# Reading a minibinder interface, one variant at a time

The surface we are looking at belongs to 3-phospho-D-glycerate guanylyltransferase from Novosphingobium. It takes in a leucine-rich loop, a helix bearing both nonpolar and charged side chains, and a stretch near the end of the chain where a short helix leads into a strand. Across it lies an 85-residue minibinder built from helices and strands.

Here is the target: MTLAAATWVLIPVKARGAGKTRLAALLSAAERESLVEAMLEHVVDVTQAQVARIVIIGPERGGIAAHLERFEDPGGGLNAALEHGRRGIASRSDAPERLIVLPADLPCLVPDDVARLRDLAAGAVGIAPDRHGHGTNALSLPLPAAARFRFRFGPDSAALHRLEAEILRLSVVTITTPGLEKDIDEHSDLADAAHMFSPAS

And here is the starting binder: MLSAEEVIEKLKELFKEMRKKESISYEEYLKYKQKIIEIANQYKDDSGRLRVYFNDTPYFFLVSVYVDDDLVAQLFMKLKKKKNQ

Computed backbone of the complex, before any changes:
Amino acid sequence: MTLAAATWVLIPVKARGAGKTRLAALLSAAERESLVEAMLEHVVDVTQAQVARIVIIGPERGGIAAHLERFEDPGGGLNAALEHGRRGIASRSDAPERLIVLPADLPCLVPDDVARLRDLAAGAVGIAPDRHGHGTNALSLPLPAAARFRFRFGPDSAALHRLEAEILRLSVVTITTPGLEKDIDEHSDLADAAHMFSPAS
Amino acid sequence: MLSAEEVIEKLKELFKEMRKKESISYEEYLKYKQKIIEIANQYKDDSGRLRVYFNDTPYFFLVSVYVDDDLVAQLFMKLKKKKNQ
């Protein structure tokens, strides 16, 4: 069995209308919704050839994502949603040997980024920190070994996720690429990923 | 040279024209991106007060225009997908 055939991806997606950021403050509600759909389409398109299955946790989606397996978000926040999704996946007779958690908003993601998260040793947790090194943009979890890994997305999550791996006696591989570091949430993050221009005299 | 206000208005006019289309090709976007930069360069240098951010992917782009850290103009558009790549 190839590493791709043994790997699934879980993508948490916010409820429609909930994804308001200051970067999109001048967009209409319809435009914000369309942006969320376009970002998800990009991440799914990049990912789908690299793994056996993509699972969404969140509301129903159109387009490329309409045919993906989906879990309803149970509420209680991102970490609770991911716990729910992982439990649903891990309980299956066809459960994967590796589960990758990817956000829907990685504008620079390329297929090799997904392959790097996939192609890890069986006892390794992959952590892709954000551009500042403190947060986590993606995780790669061996199953069932990481079945009790607690999702700690939020402040200082990179360190907290390293601690979770340590508690479970799993090794950590830090994965740093432009596609995994850069998201669309803040203009300072976009300055490095989105060709910032400032005029000069 | 133009004031920040004059440049913002020129950018808003261009964004209004671009919005008339539901989507554009990536090649068309690159031409518009160059035009956006040309308009921004008409602003008299004022210690980097005007900033233009381009966030683009194969599927969409978002242009955000700031003056003194205030978001003053913004454009989102879908990009037409490349066929048979």

Every structure and outcome that follows is a computer prediction, untested at the bench. Each variant is made from the running best and compared with it, and at first that role belongs to the starting binder.

## 1. Y53K and Y59P

We begin with two binder tyrosines. Y53, on the first strand, rests against the target's H187, A191 and M196. Y59, in the following loop, lies along the target's E41, H42 and D45 and hydrogen-bonds to that aspartate.

The variant comes out far behind in the prediction, and we keep neither swap. It has no reliable placement on the target, so there are no new contacts to read. Lysine gives up a broad aromatic face, while proline removes a hydrogen-bonding group and constrains the loop. Either could be responsible.

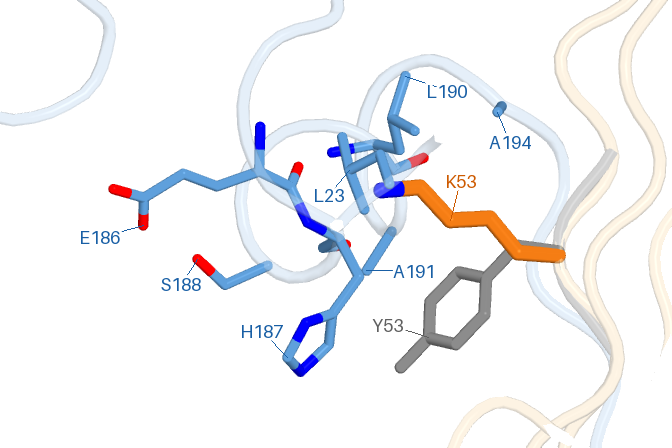
Y53K is laid onto the earlier design's pose near target H187, L190 and A191, with the old side chain gray, the new one orange and target residues blue. The close-ups each come from a single predicted structure, whose polar contacts are dashed; only those that persist from model to model count as bonds in the text.

## 2. N41R and Q74I

The binder's N41, on its second helix, touches target F197. Its Q74, on the third strand, nestles against the target loop at A24, L26 and L27 and hydrogen-bonds to the backbone of L23 and L26.

This pair is predicted to be very harmful, leaving the running best as it is. No trustworthy bound arrangement emerges. An isoleucine side chain cannot make glutamine's hydrogen bonds, which is a plausible cause, but a long, charged arginine beside F197 could also contribute.

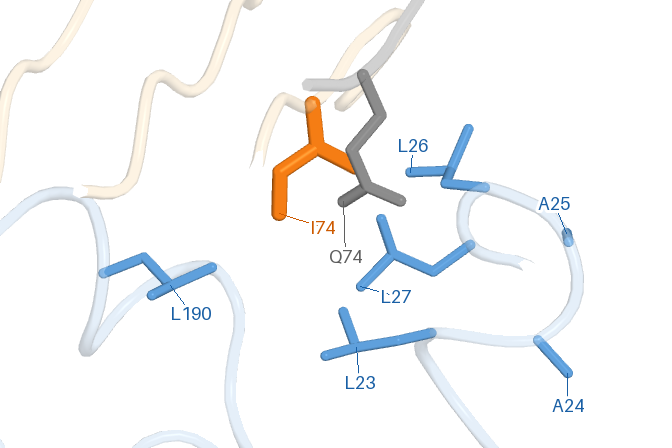
Q74I is shown beside the target loop from L23 to L27.

## 3. N55Y

Now take a single swap on the binder's first strand, where the small, polar N55 sits against target P107, I184 and L190.

Tyrosine comes out about level in the prediction and is not carried forward. Its ring keeps those neighbors and reaches target A193 and A194 as well. Elsewhere, binder Y53 and F76 gain contacts, while binder K33 loses its hydrogen bond to target H195 and binder L62 parts from target L27. The changes may cancel, or the hydroxyl may be an awkward guest in so nonpolar a patch.

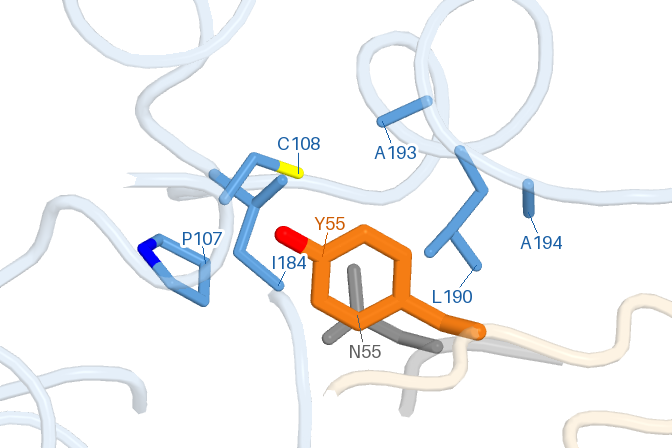
N55Y appears among target P107, I184, L190, A193 and A194.

## 4. L62A

On the binder's second strand, L62 touches target L27. Alanine trims that side chain to a methyl group.

The swap is computed to be strongly unfavorable, so leucine stays. The binder can no longer be placed with confidence. Leucine probably fills space between the binder's sheet and the target loop, and matters more than its modest contact suggests.

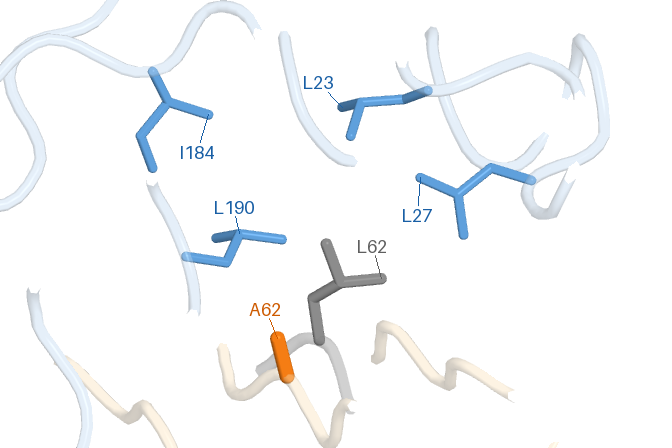
L62A is drawn with target L23, L27, I184 and L190.

## 5. R51K and N55F

Both swaps fall on the binder's first strand. R51 has no consistent partner on the target, and N55 faces the patch formed by target P107, I184 and L190.

This variant comes out ahead in the prediction and becomes the running best. K51 now leans on target M196, while F55 covers the old patch plus target C108, A193 and A194. Binder Y53 also reaches A194, though binder P58 and L62 lose touch with target H42 and L27, respectively. A ring without tyrosine's hydroxyl may suit this greasy patch, but we cannot separate its effect from the lysine's.

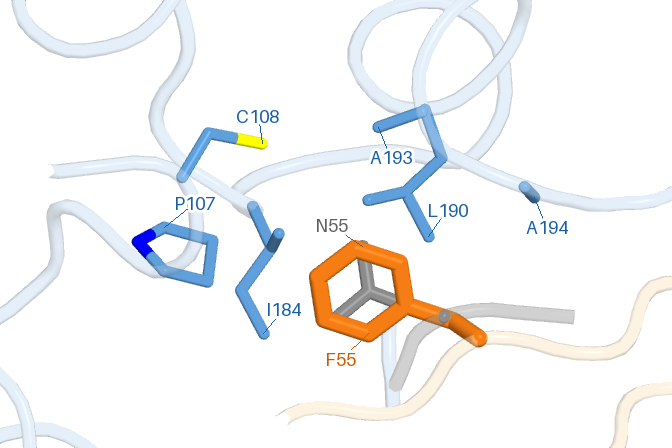
N55F is shown with target P107, C108, I184, L190, A193 and A194.

## 6. K51W and Y66S

The binder's new K51 touches target M196, and its Y66, on the second strand, lies against target H187. One position gains an aromatic side chain as the other loses one.

Together the swaps are predicted to be harmless, with no real gain, and we leave them behind. W51 spans target A194 and M196, whereas S66 only grazes H187. Other contacts shift along the target's tail, with gains at M196, F197 and P199 and losses at H195 and S198. Both positions may be tolerant, or one swap may offset the other.

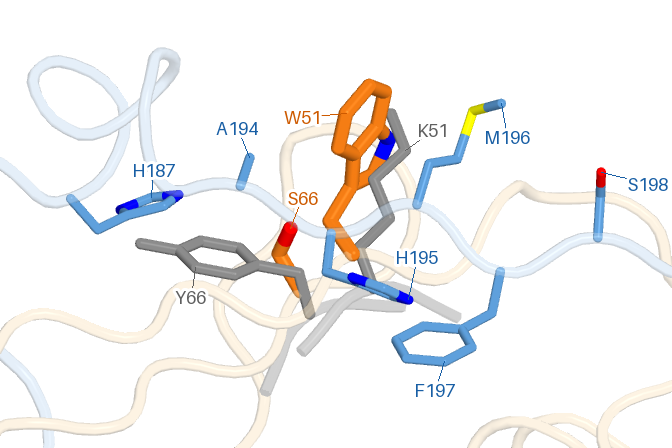
K51W and Y66S appear with target H187 and the stretch from A194 to S198.

## 7. L50S and Y66F

Binder L50, on the first strand, makes a backbone hydrogen bond to target S198 and touches P199. Binder Y66, beside target H187, here loses just its hydroxyl.

The prediction hardly moves, and the running best stands. S50 has only a glancing contact with S198, but F66 still meets H187, now joined by binder L71. The hydrogen bonds from binder K33 to target H195 and from binder Y53 to target H187 disappear, which suggests that neither is essential.

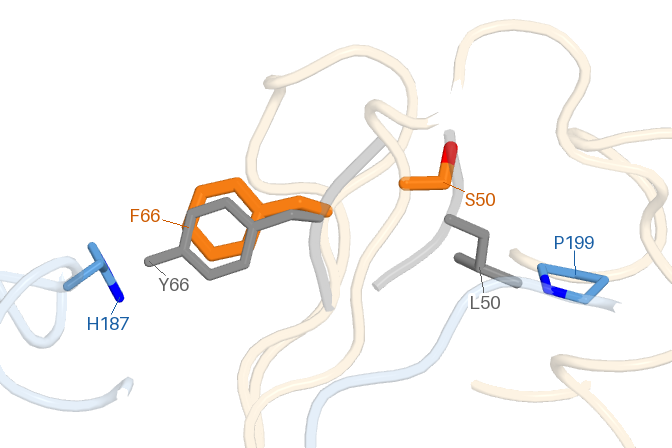
L50S and Y66F are drawn alongside target P199 and H187.

## 8. F76S

On the binder's third strand, F76 spans target L27 in the loop and S34 and L35 in the adjoining helix. Serine puts a small polar group in place of that ring.

We expect a much weaker binder from this swap, and it is dropped. With no dependable complex to inspect, we can only infer the reason: serine is probably too short and too polar to cover those leucines.

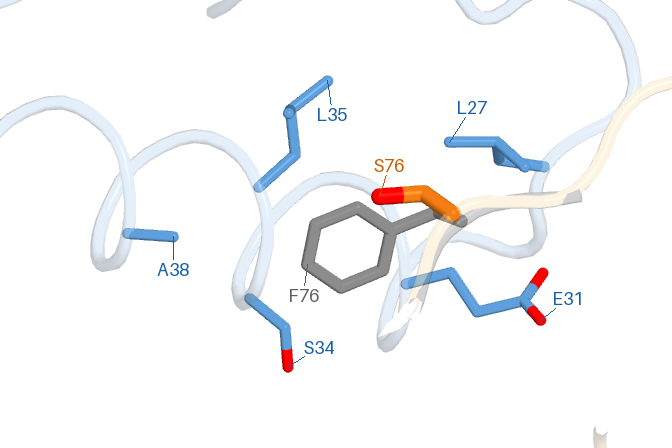
F76S is laid onto the earlier design's pose beside target L27, S34, L35 and A38.

## 9. L62S

We return to binder L62, which in the running best contacts target L23.

Serine falls far behind in the prediction, and leucine remains. S62 merely brushes target L190. Binder F60, Y66 and L71 pick up contacts, while binder K33 and Y53 lose their hydrogen bonds to the target. Since alanine is nonpolar and also fares badly here, the likely common problem is lost side-chain volume.

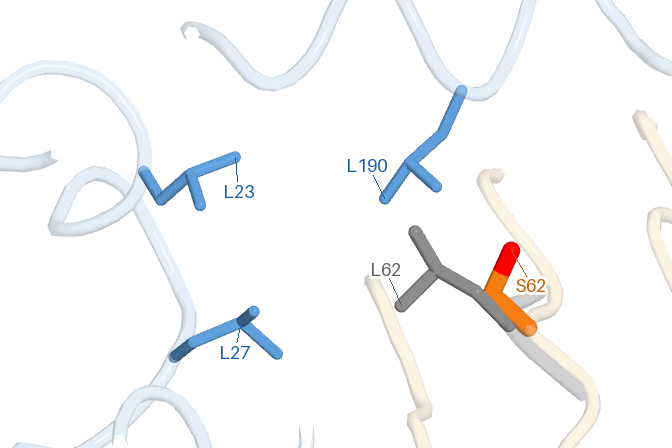
L62S is shown near target L23, L27 and L190.

## 10. S47V and Y66Q

S47, in a binder loop, scarcely reaches target A200. Binder Y66, as before, rests on target H187.

The pair is computed to be roughly neutral and is not kept. V47 remains at the fringe, while Q66 both touches H187 and hydrogen-bonds to it, as binder Y53 loses its own bond there. Binder Q74 adds a hydrogen bond to the backbone of target A25, and binder K81 forms a salt bridge with target D45. Extra polar contacts need not pay, perhaps because those groups must give up water to make them.

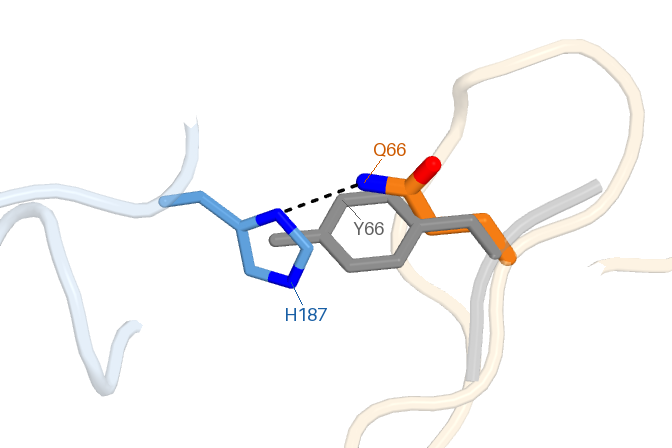
Y66Q is drawn next to target H187.

## 11. Y59R

In the loop between the binder's first two strands, Y59 meets target E41 and H42 and hydrogen-bonds to target D45.

With arginine there, the design is expected to be a stronger binder, and it takes over as the running best. R59 keeps the same neighbors and makes a salt bridge with target D45. Binder P58 regains target H42, although binder K33 and Y53 lose their hydrogen bonds to the target. The likely explanation is complementary charge, with a long, positive side chain lying along an acidic part of the helix.

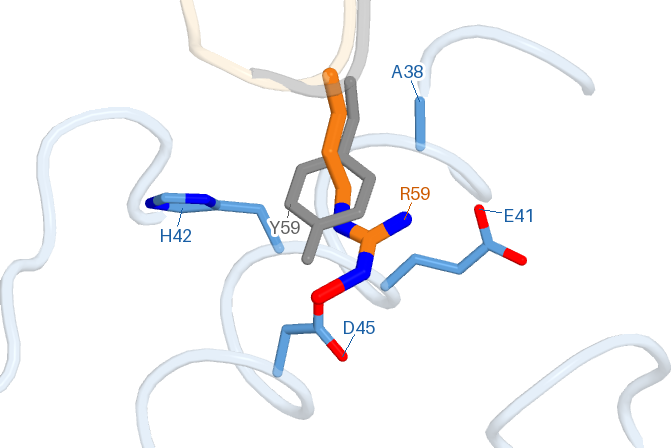
Y59R appears beside target A38, E41, H42 and D45.

## 12. I37F and F76M

The binder's I37, on its second helix, touches target F197, and its F76 covers target L27, S34 and L35. Both replacements are nonpolar.

The combination is predicted to be harmful, so we set it aside. F37 still meets F197, and M76 holds the leucines but loses S34. Binder Y53 also slips away from target H187. Flexible methionine may cover this surface less well than a flat ring, in keeping with the serine result, though added bulk at position 37 could share the blame.

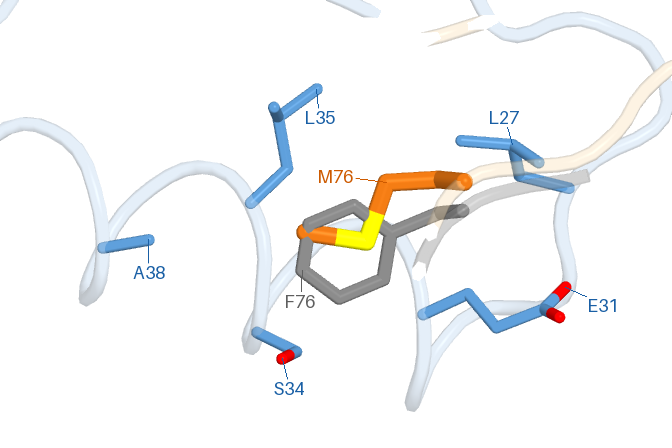
F76M is shown with target L27, E31, S34, L35 and A38.

## 13. F55L and L75V

Binder F55 occupies the patch around target P107, I184 and L190. Binder L75, on the third strand, makes only marginal contact with target L27. Each side chain now gets smaller.

The pair is computed to be favorable, and both swaps enter the running best. L55 retains the ring's partners except for target C108, and V75 remains marginal. Binder T57, Y66 and F76 gain contacts with target H42, L190 and A38, respectively. Smaller side chains may let the sheet settle more snugly, but neither swap is tested alone.

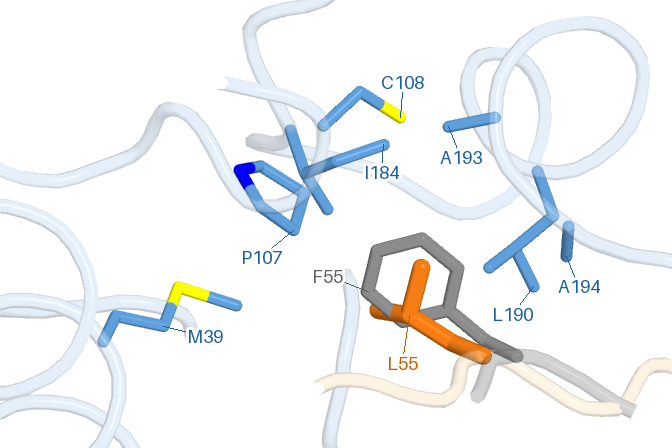
F55L is drawn among target P107, C108, I184, L190, A193 and A194.

## 14. V52A and T57A

Here two residues of the binder's first strand become alanine. V52 pairs backbone to backbone with target F197, and T57 sits against target H42 and P107.

The variant comes out behind in the prediction and goes no further. A52 preserves the backbone hydrogen bond, but A57 loses H42 and only skims P107. Contacts between binder D45 and target P199, and between binder F76 and target A38, also vanish. Lost threonine packing may explain the result, though alanine also favors strands less than either original residue does.

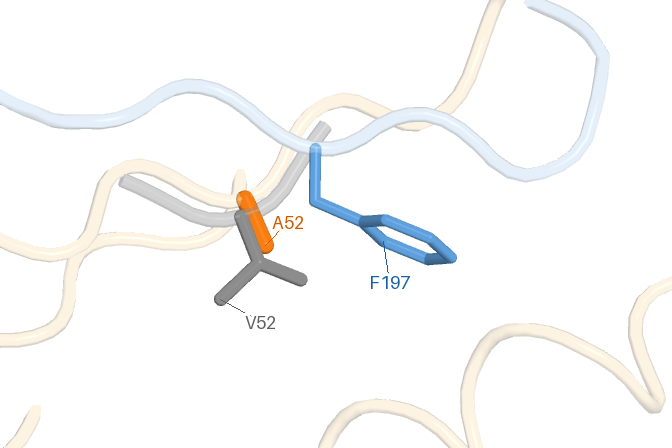
V52A is shown beside target F197.

## 15. L62F

Binder L62, on the second strand, touches target L23. This time its replacement is larger.

Phenylalanine is predicted to be harmless but no better, so the running best keeps leucine. The ring reaches target L23, A24, L27 and L35. Nearby, binder Q74 loses its packing against L27 and gains a hydrogen bond to the backbone of target A25. Taken with alanine and serine, this suggests that the position needs nonpolar bulk and that leucine already supplies enough.

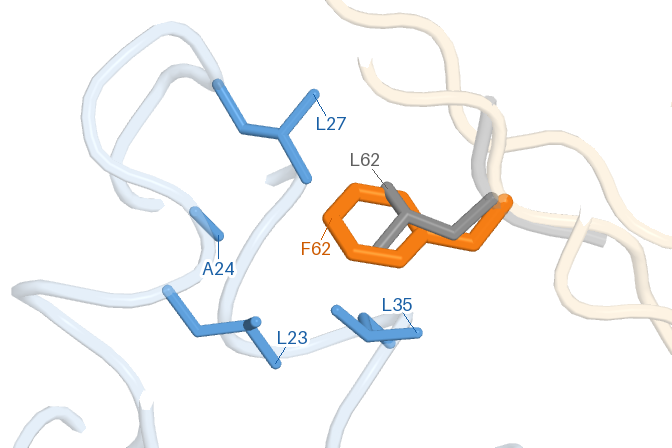
L62F appears with target L23, A24, L27 and L35.

## The resulting design

The best design overall is variant 13, which carries R51K, N55L, Y59R and L75V relative to the start. It comes out far ahead of the starting binder in the prediction, with a confidently modelled interface.

Its sequence is: MLSAEEVIEKLKELFKEMRKKESISYEEYLKYKQKIIEIANQYKDDSGRLKVYFLDTPRFFLVSVYVDDDLVAQVFMKLKKKKNQ

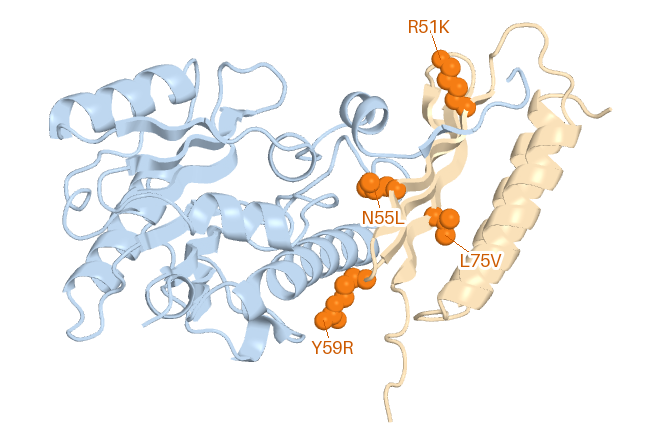
The whole final complex shows the target in pale blue and the binder in pale orange, with side chains that differ from the start as orange spheres.

## What this target wants

The predictions favor a binder whose first strand pairs with the target's strand, through backbone hydrogen bonds from binder V52 and F54 to target F197 and H195, while its sheet covers the nonpolar surface alongside. The clearest needs are a bulky nonpolar residue at binder position 62, either leucine or phenylalanine, and a large one at 76, where phenylalanine fares best. At binder position 59, arginine is favored opposite target E41 and D45. At 55, the leading designs put a wholly nonpolar side chain against target P107, I184 and L190, though that evidence comes from paired swaps.

Paired swaps also argue, tentatively, for keeping binder Y53, T57 and the hydrogen-bonding Q74, whereas binder positions 47, 50, 51 and 66 look more forgiving. Above all, the predictions warn against small side chains at 62 and 76, and against assuming that added contacts alone make a better design.